Designing a nanobody against a cyclic diguanosine monophosphate-binding protein

The starting design is a 125-residue nanobody that sits across helices, a strand and adjoining loops of its target, a cyclic diguanosine monophosphate-binding protein from Gammaproteobacteria. Every structure and binding outcome described here is computed, and none is measured.

Target sequence: MSPTTSSDRRRFQRISFDAEVTIQQSNRSWISQLLDISFRGALVHEPADWDKADANSPFELRVNLGAEHLISFSGHLRHTEKGHLGFSCEHMDLDSASTLRRLVELNLGSSALLERELAALIETV

Starting nanobody: QVQLVESGGGLVQAGGSLRLACIASGRTFSIDIVAWFRQAPGKEREFVAAIDWGSGSTYYGESVKGRFTISRDNAKNTVYLQMNRLKPEDTAVYFCAALEIFLRVSGSLSPLVFWGQGTQVTVSS

Residues are numbered sequentially along each chain, with no antibody numbering scheme. The nanobody's first binding loop, CDR1, meets target Phe39, Arg101 and Val104, while CDR2 lies by target Glu105 and Leu114. CDR3 runs along the target strand from Leu35 to Ser38, and the framework rests against target Leu118 and Ile122. Each design below adds one mutation to the current lead, the best design so far, and only improvements are carried forward.

Binder Arg27, in CDR1, hydrogen-bonds to the backbone of target Phe39 and Cys89. What does R27Y do?

The modelled interaction gets weaker. Tyrosine keeps the bond to Cys89 but loses the one to Phe39, and the backbone of binder Ser106 no longer bonds to target Arg14. Arginine's flexible chain and multiple donors probably bridge this stretch of backbone better than a single hydroxyl can.

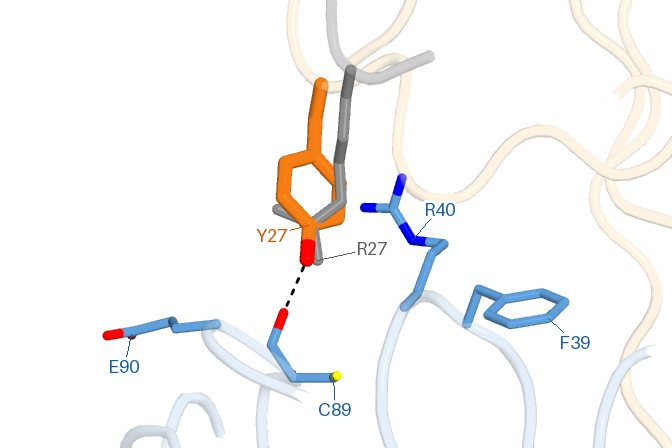
R27Y near target Phe39, Arg40 and Cys89, with the old side chain in gray, the new one in orange and target residues in blue. Each close-up shows one of several predicted models, with close polar atoms joined by dashes; the text goes by what most predictions agree on, which may be fewer bonds.

In CDR3, binder Gly107 only grazes target Arg14. How does the design fare with G107R?

It is far less likely to bind, by the model, and no reliable bound arrangement emerges. Arginine may bring a positive charge too near Arg14, or the loop may need glycine's flexibility.

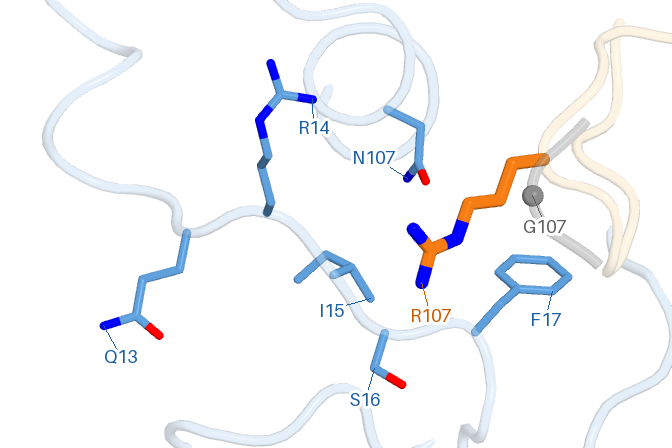
G107R beside target Arg14, Ile15 and Phe17.

Binder Asp32, in CDR1, rests against target Val104. What follows from D32S?

This design is predicted to bind much more weakly. Its placement on the target is uncertain, so there are no new contacts to read. Serine may be too short to fill the space beside Val104 or to support the loop.

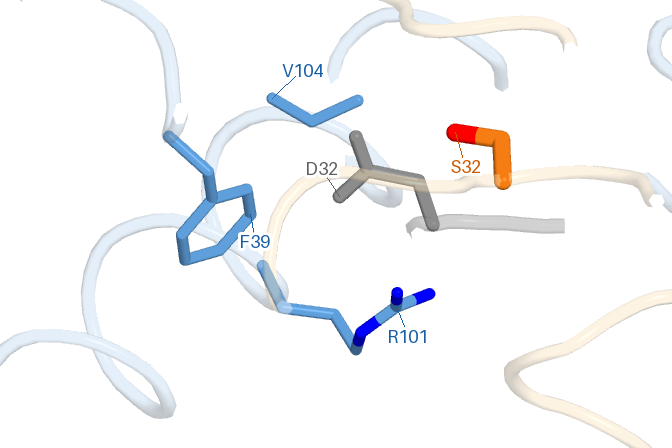
D32S with target Phe39, Arg101 and Val104.

Target Val104 also touches binder Ile101, in CDR3. What is the effect of I101R?

The result is far inferior by the score, with no dependable model of the complex. A likely cause is that a long, charged side chain replaces a compact nonpolar one against a greasy helix surface, where a charge is costly to bury.

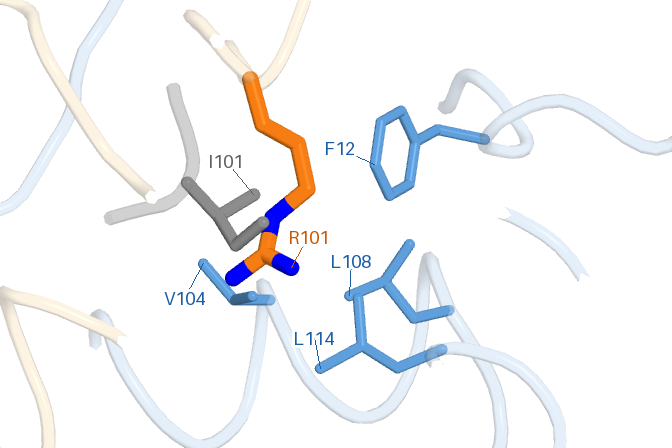
I101R among target Val104, Leu108 and Leu114.

Binder Leu103, in CDR3, pairs its backbone with target Ile37 and lies against the target's own Leu103 and Asn107. How does L103F compare?

The modelled interaction gets much weaker, and the nanobody has no well-defined position. Both side chains are hydrophobic, so shape is the probable issue: a rigid ring may not fit where leucine does without disturbing the backbone pairing.

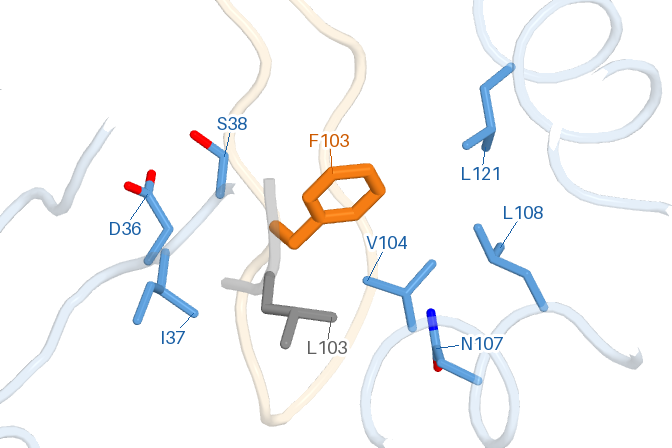
L103F near target Ile37, Val104 and Asn107.

Binder Leu99, also in CDR3, makes no consistent contact with the target. What happens with L99R?

By the model, binding becomes far less likely, and no convincing complex forms. Lost contacts cannot explain this. The leucine may help organize CDR3, or arginine may be poorly tolerated near the target's leucines.

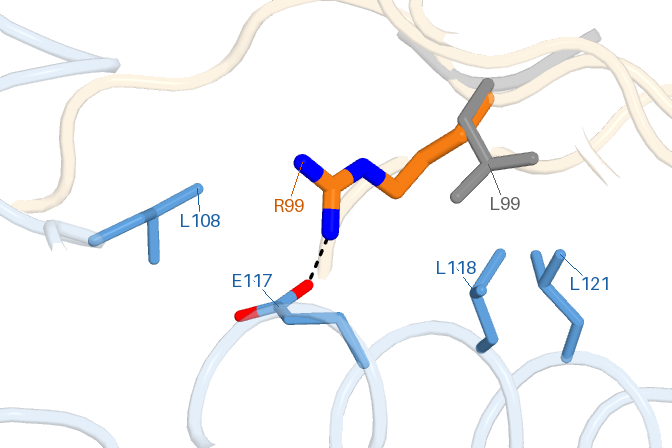
L99R with target Leu108, Glu117, Leu118 and Leu121.

In CDR2, binder Asp52 sits against target Glu105, another acidic residue. What does D52L do?

The design is predicted to bind more tightly and becomes the current lead. Leu52 still touches Glu105, and the backbone of binder Gly54 gains a hydrogen bond to that glutamate. Removing the repulsion between negative charges plausibly lets the loop settle around it.

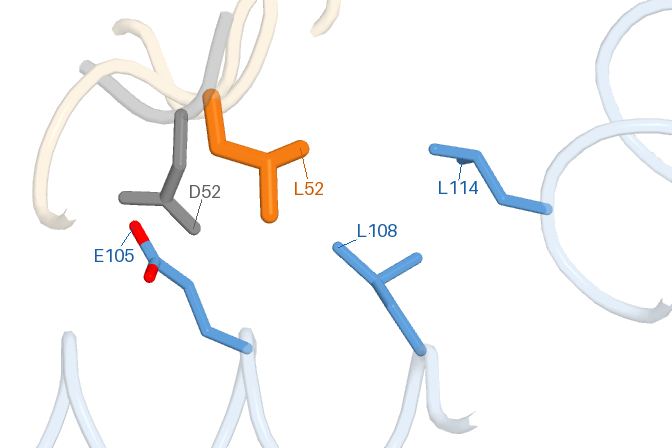
D52L beside target Glu105, Leu108 and Leu114.

In the current lead, binder Asp32 touches target Phe39 and Val104 and forms a salt bridge with target Arg101. How does D32N fare?

The modelled interaction gets stronger, so the current lead is now D32N/D52L. Asn32 stays against Val104 but lacks the salt bridge, so the contacts do not explain the gain. Asparagine preserves aspartate's size and shape, which serine does not, suggesting that these matter more than charge. The serine design lacks D52L, however, so the comparison is imperfect.

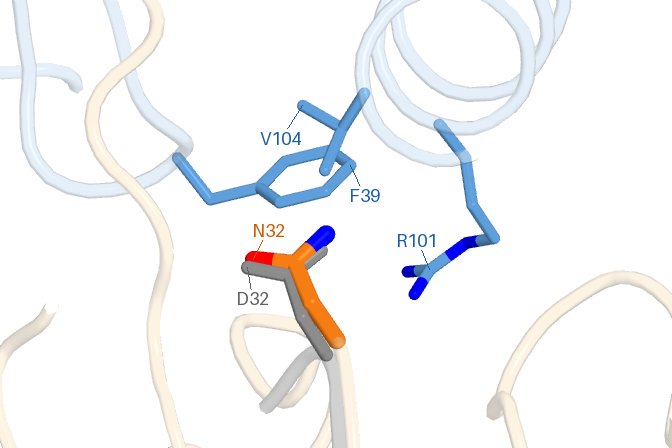
D32N with target Phe39, Arg101 and Val104.

Binder Phe114, at the end of CDR3, has only a glancing contact with target Arg40. What comes of F114V?

The two designs are about level by the score, and phenylalanine stays. Valine makes no lasting contact with the target, which suggests that the ring adds little to the interface.

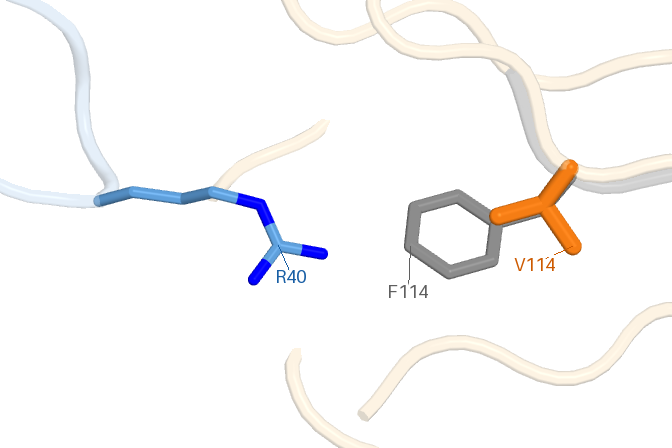
F114V near target Arg40.

Binder Val105, in CDR3, leans on target Phe17 and shares a backbone hydrogen bond with target Leu35. What does V105L change?

This design is predicted to bind more weakly. The backbone bond survives, but the contact with Phe17 goes. Valine branches right next to the backbone, a shape that favors extended strands, and the longer leucine probably fits this strand edge less well.

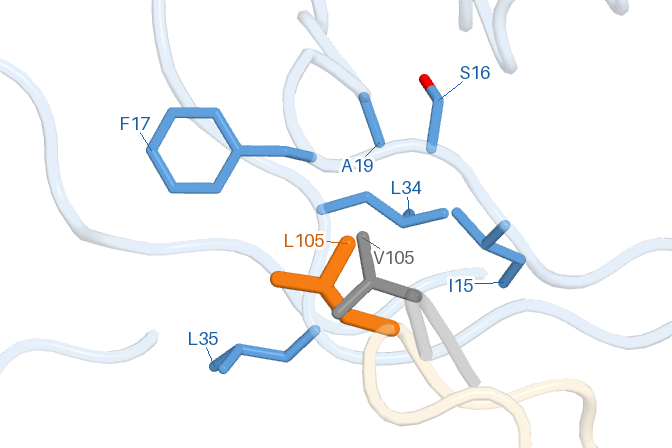
V105L beside target Phe17, Leu34 and Leu35.

In CDR2, binder Tyr59 lies over target Ser111 and Leu114. How does Y59H compare?

The modelled interaction is essentially unchanged, so the mutation is not kept. Histidine touches the same residues, and its smaller ring apparently covers this patch about as well.

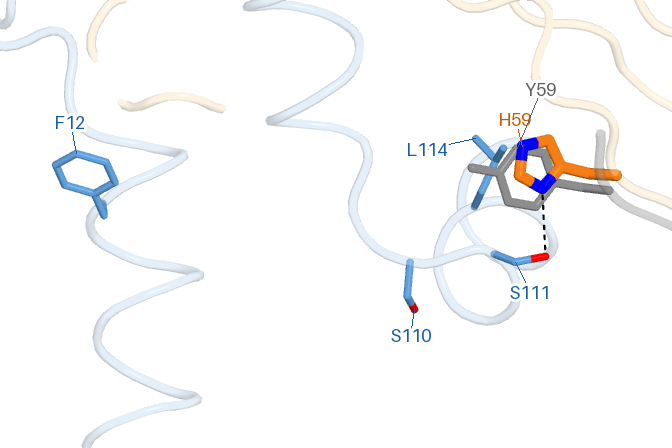
Y59H with target Ser111 and Leu114.

Binder Glu100, in CDR3, forms a salt bridge with target Arg40. What is the effect of E100Q?

The design is far inferior by the score. Glutamine still touches Arg40, but the salt bridge is gone, and new contacts from binder Ser30 to target Phe39 and binder Trp53 to target Arg101 do not compensate. Because glutamine is nearly the same size as glutamate, the negative charge is probably what counts.

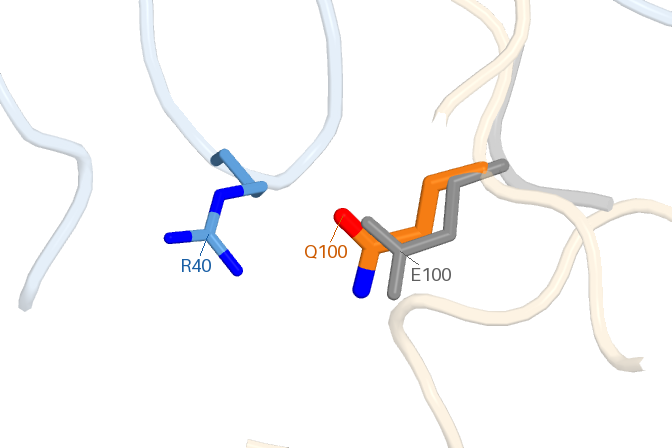
E100Q beside target Arg40.

Binder Leu109, in CDR3, contacts target Asn107 and Leu108. What happens with L109W?

The nanobody is more likely to bind, by the model, and the current lead becomes D32N/D52L/L109W. Tryptophan keeps Leu108, gives up Asn107 and reaches target Leu114 and Glu117. Elsewhere, binder Leu103 gains contact with target Val104, while binder Phe37 loses target Ile122. The broad indole ring likely covers more of this largely nonpolar helical surface.

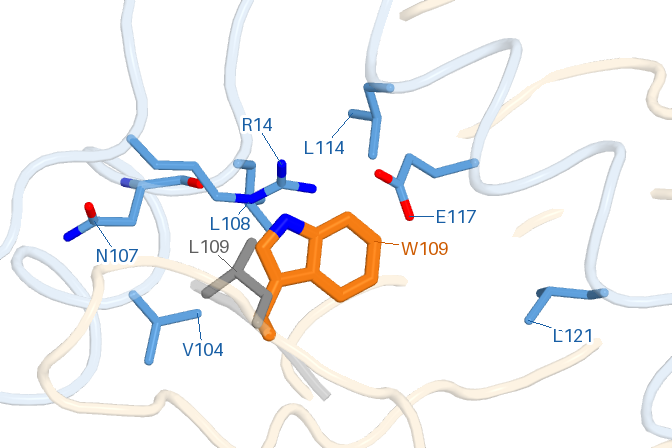
L109W among target Asn107, Leu108, Leu114 and Glu117.

Binder Val105 now touches target Phe17, Leu34 and Leu35, with its backbone still bonded to Leu35. How does V105T fare?

It is predicted to bind about as tightly as the current lead, which keeps its valine. Threonine retains those contacts and adds a hydrogen bond to the Leu35 backbone. Binder Phe102 also gains target Arg40, while binder Phe29 loses target Ala97. Threonine shares valine's branched shape, which may be why it is tolerated where leucine is not, and its extra bond may only repay the cost of taking a hydroxyl out of water.

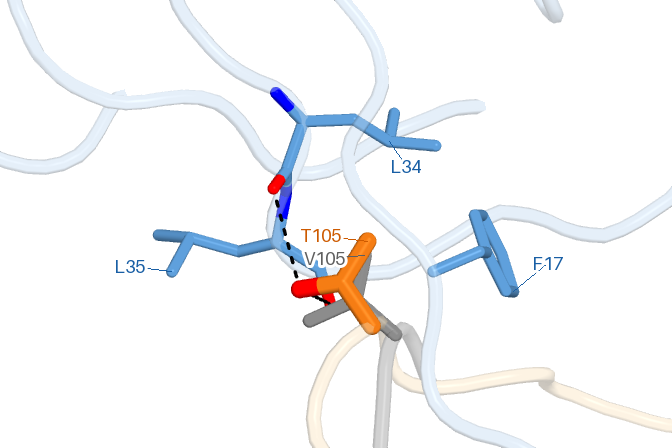
V105T with target Phe17, Leu34 and Leu35.

Binder Ile31, in CDR1, hydrogen-bonds to target Arg101 through its backbone. What follows from I31L?

The modelled interaction gets much weaker. That bond remains and binder Phe37 regains target Ile122, but the current lead's contacts from binder Asn32 to target Phe39 and binder Leu52 to target Leu108 disappear. The effect seems indirect: isoleucine may pack within the nanobody in a way that positions CDR1 and CDR2.

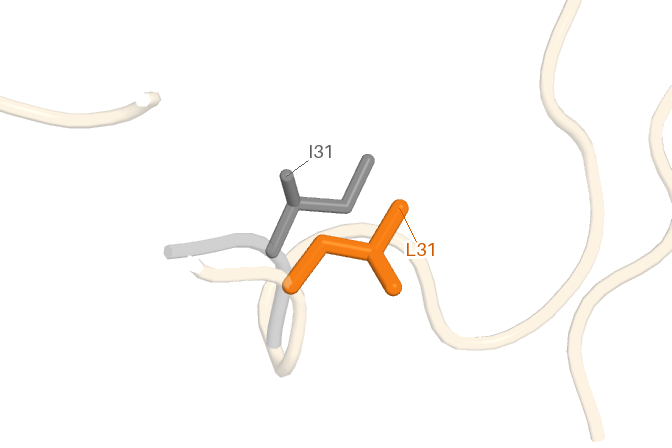
I31L, with no target residue close enough to be drawn.

In CDR2, binder Ser55 hydrogen-bonds to target Glu105 through both its backbone and its side chain. What does S55L do?

This design is predicted to bind far more weakly. Leucine keeps the backbone bond and touches target Glu105 and Leu106, but has no hydroxyl to offer the carboxylate. Binder Arg27 also loses its bonds to target Phe39 and Cys89, and binder Asn32 parts from Phe39. The serine's bond may therefore help seat the nanobody beyond CDR2 itself.

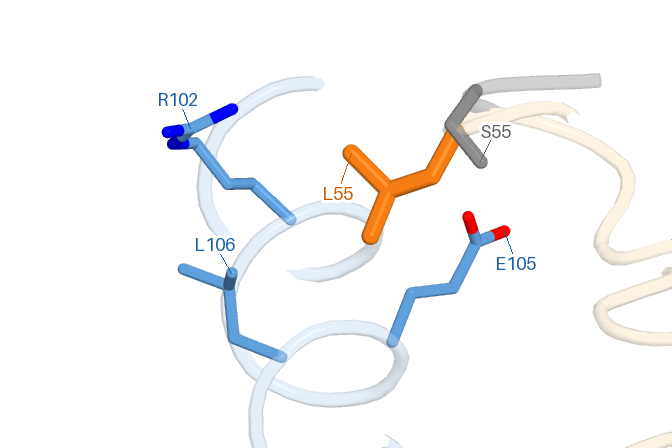
S55L near target Arg102, Glu105 and Leu106.

Binder Arg104, in CDR3, lightly brushes target Phe17, Leu35 and Asp36. What comes of R104Y?

By the model, the design is about as likely to bind as before, and arginine stays. Tyrosine settles against Asp36, and binder Leu103 picks up target Ile15. Added contacts need not bring a predicted gain, and this side chain may be peripheral to the interface.

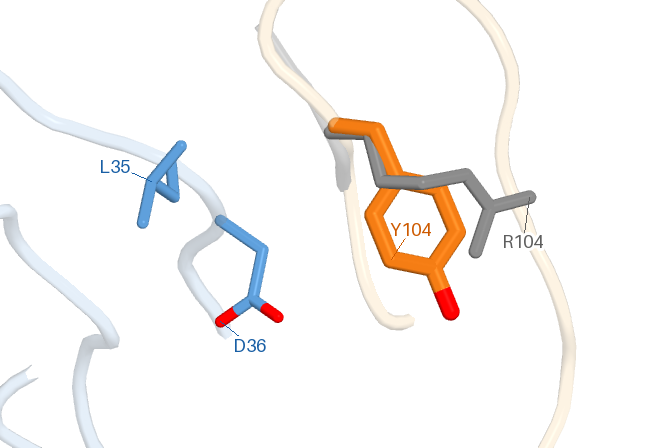
R104Y beside target Leu35 and Asp36.

The best design overall is D32N/D52L/L109W. It is predicted to bind far more tightly than the starting nanobody, and its interface is modelled with confidence.

Final nanobody: QVQLVESGGGLVQAGGSLRLACIASGRTFSINIVAWFRQAPGKEREFVAAILWGSGSTYYGESVKGRFTISRDNAKNTVYLQMNRLKPEDTAVYFCAALEIFLRVSGSWSPLVFWGQGTQVTVSS

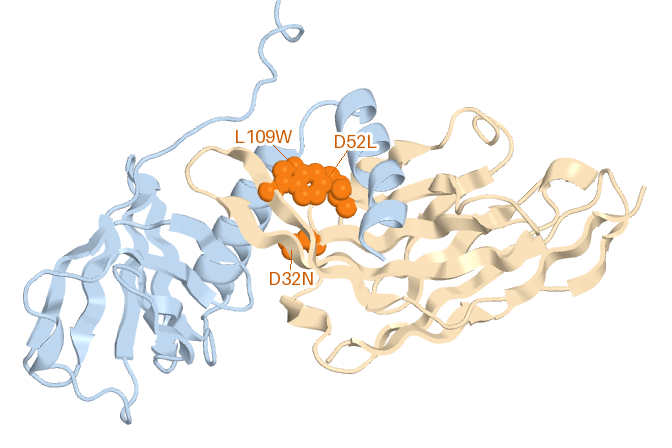
The whole final complex, with the target in pale blue, the binder in pale orange and the side chains that differ from the start as orange spheres.

Against this target, the predictions favor a CDR3 that pairs its backbone with target Leu35 and Ile37, using leucine at binder position 103 and a compact, branched valine or threonine at 105. Over the helical surface around target Val104, Leu108 and Leu114, they favor nonpolar cover from binder Ile101 and a broad tryptophan at 109.

The polar preferences are local. Target Arg40 is best met by the negative charge of binder Glu100. Target Glu105 is best met by an uncharged leucine at binder position 52, with hydrogen bonds from binder Ser55 and the Gly54 backbone. In CDR1, the models prefer Arg27 for bonding to the target's backbone, isoleucine at 31 and asparagine at 32. Binder positions 59, 104 and 114 each tolerate the one replacement tried.

In the binder, the predictions argue against arginine at 99, 101 or 107, bulkier side chains at 103 or 105, serine at 32, and removing the charge at 100 or the hydroxyl at 55. They also favor keeping binder Ile31, Leu99 and Gly107, where mutations cause large predicted losses despite little or no side-chain contact with the target.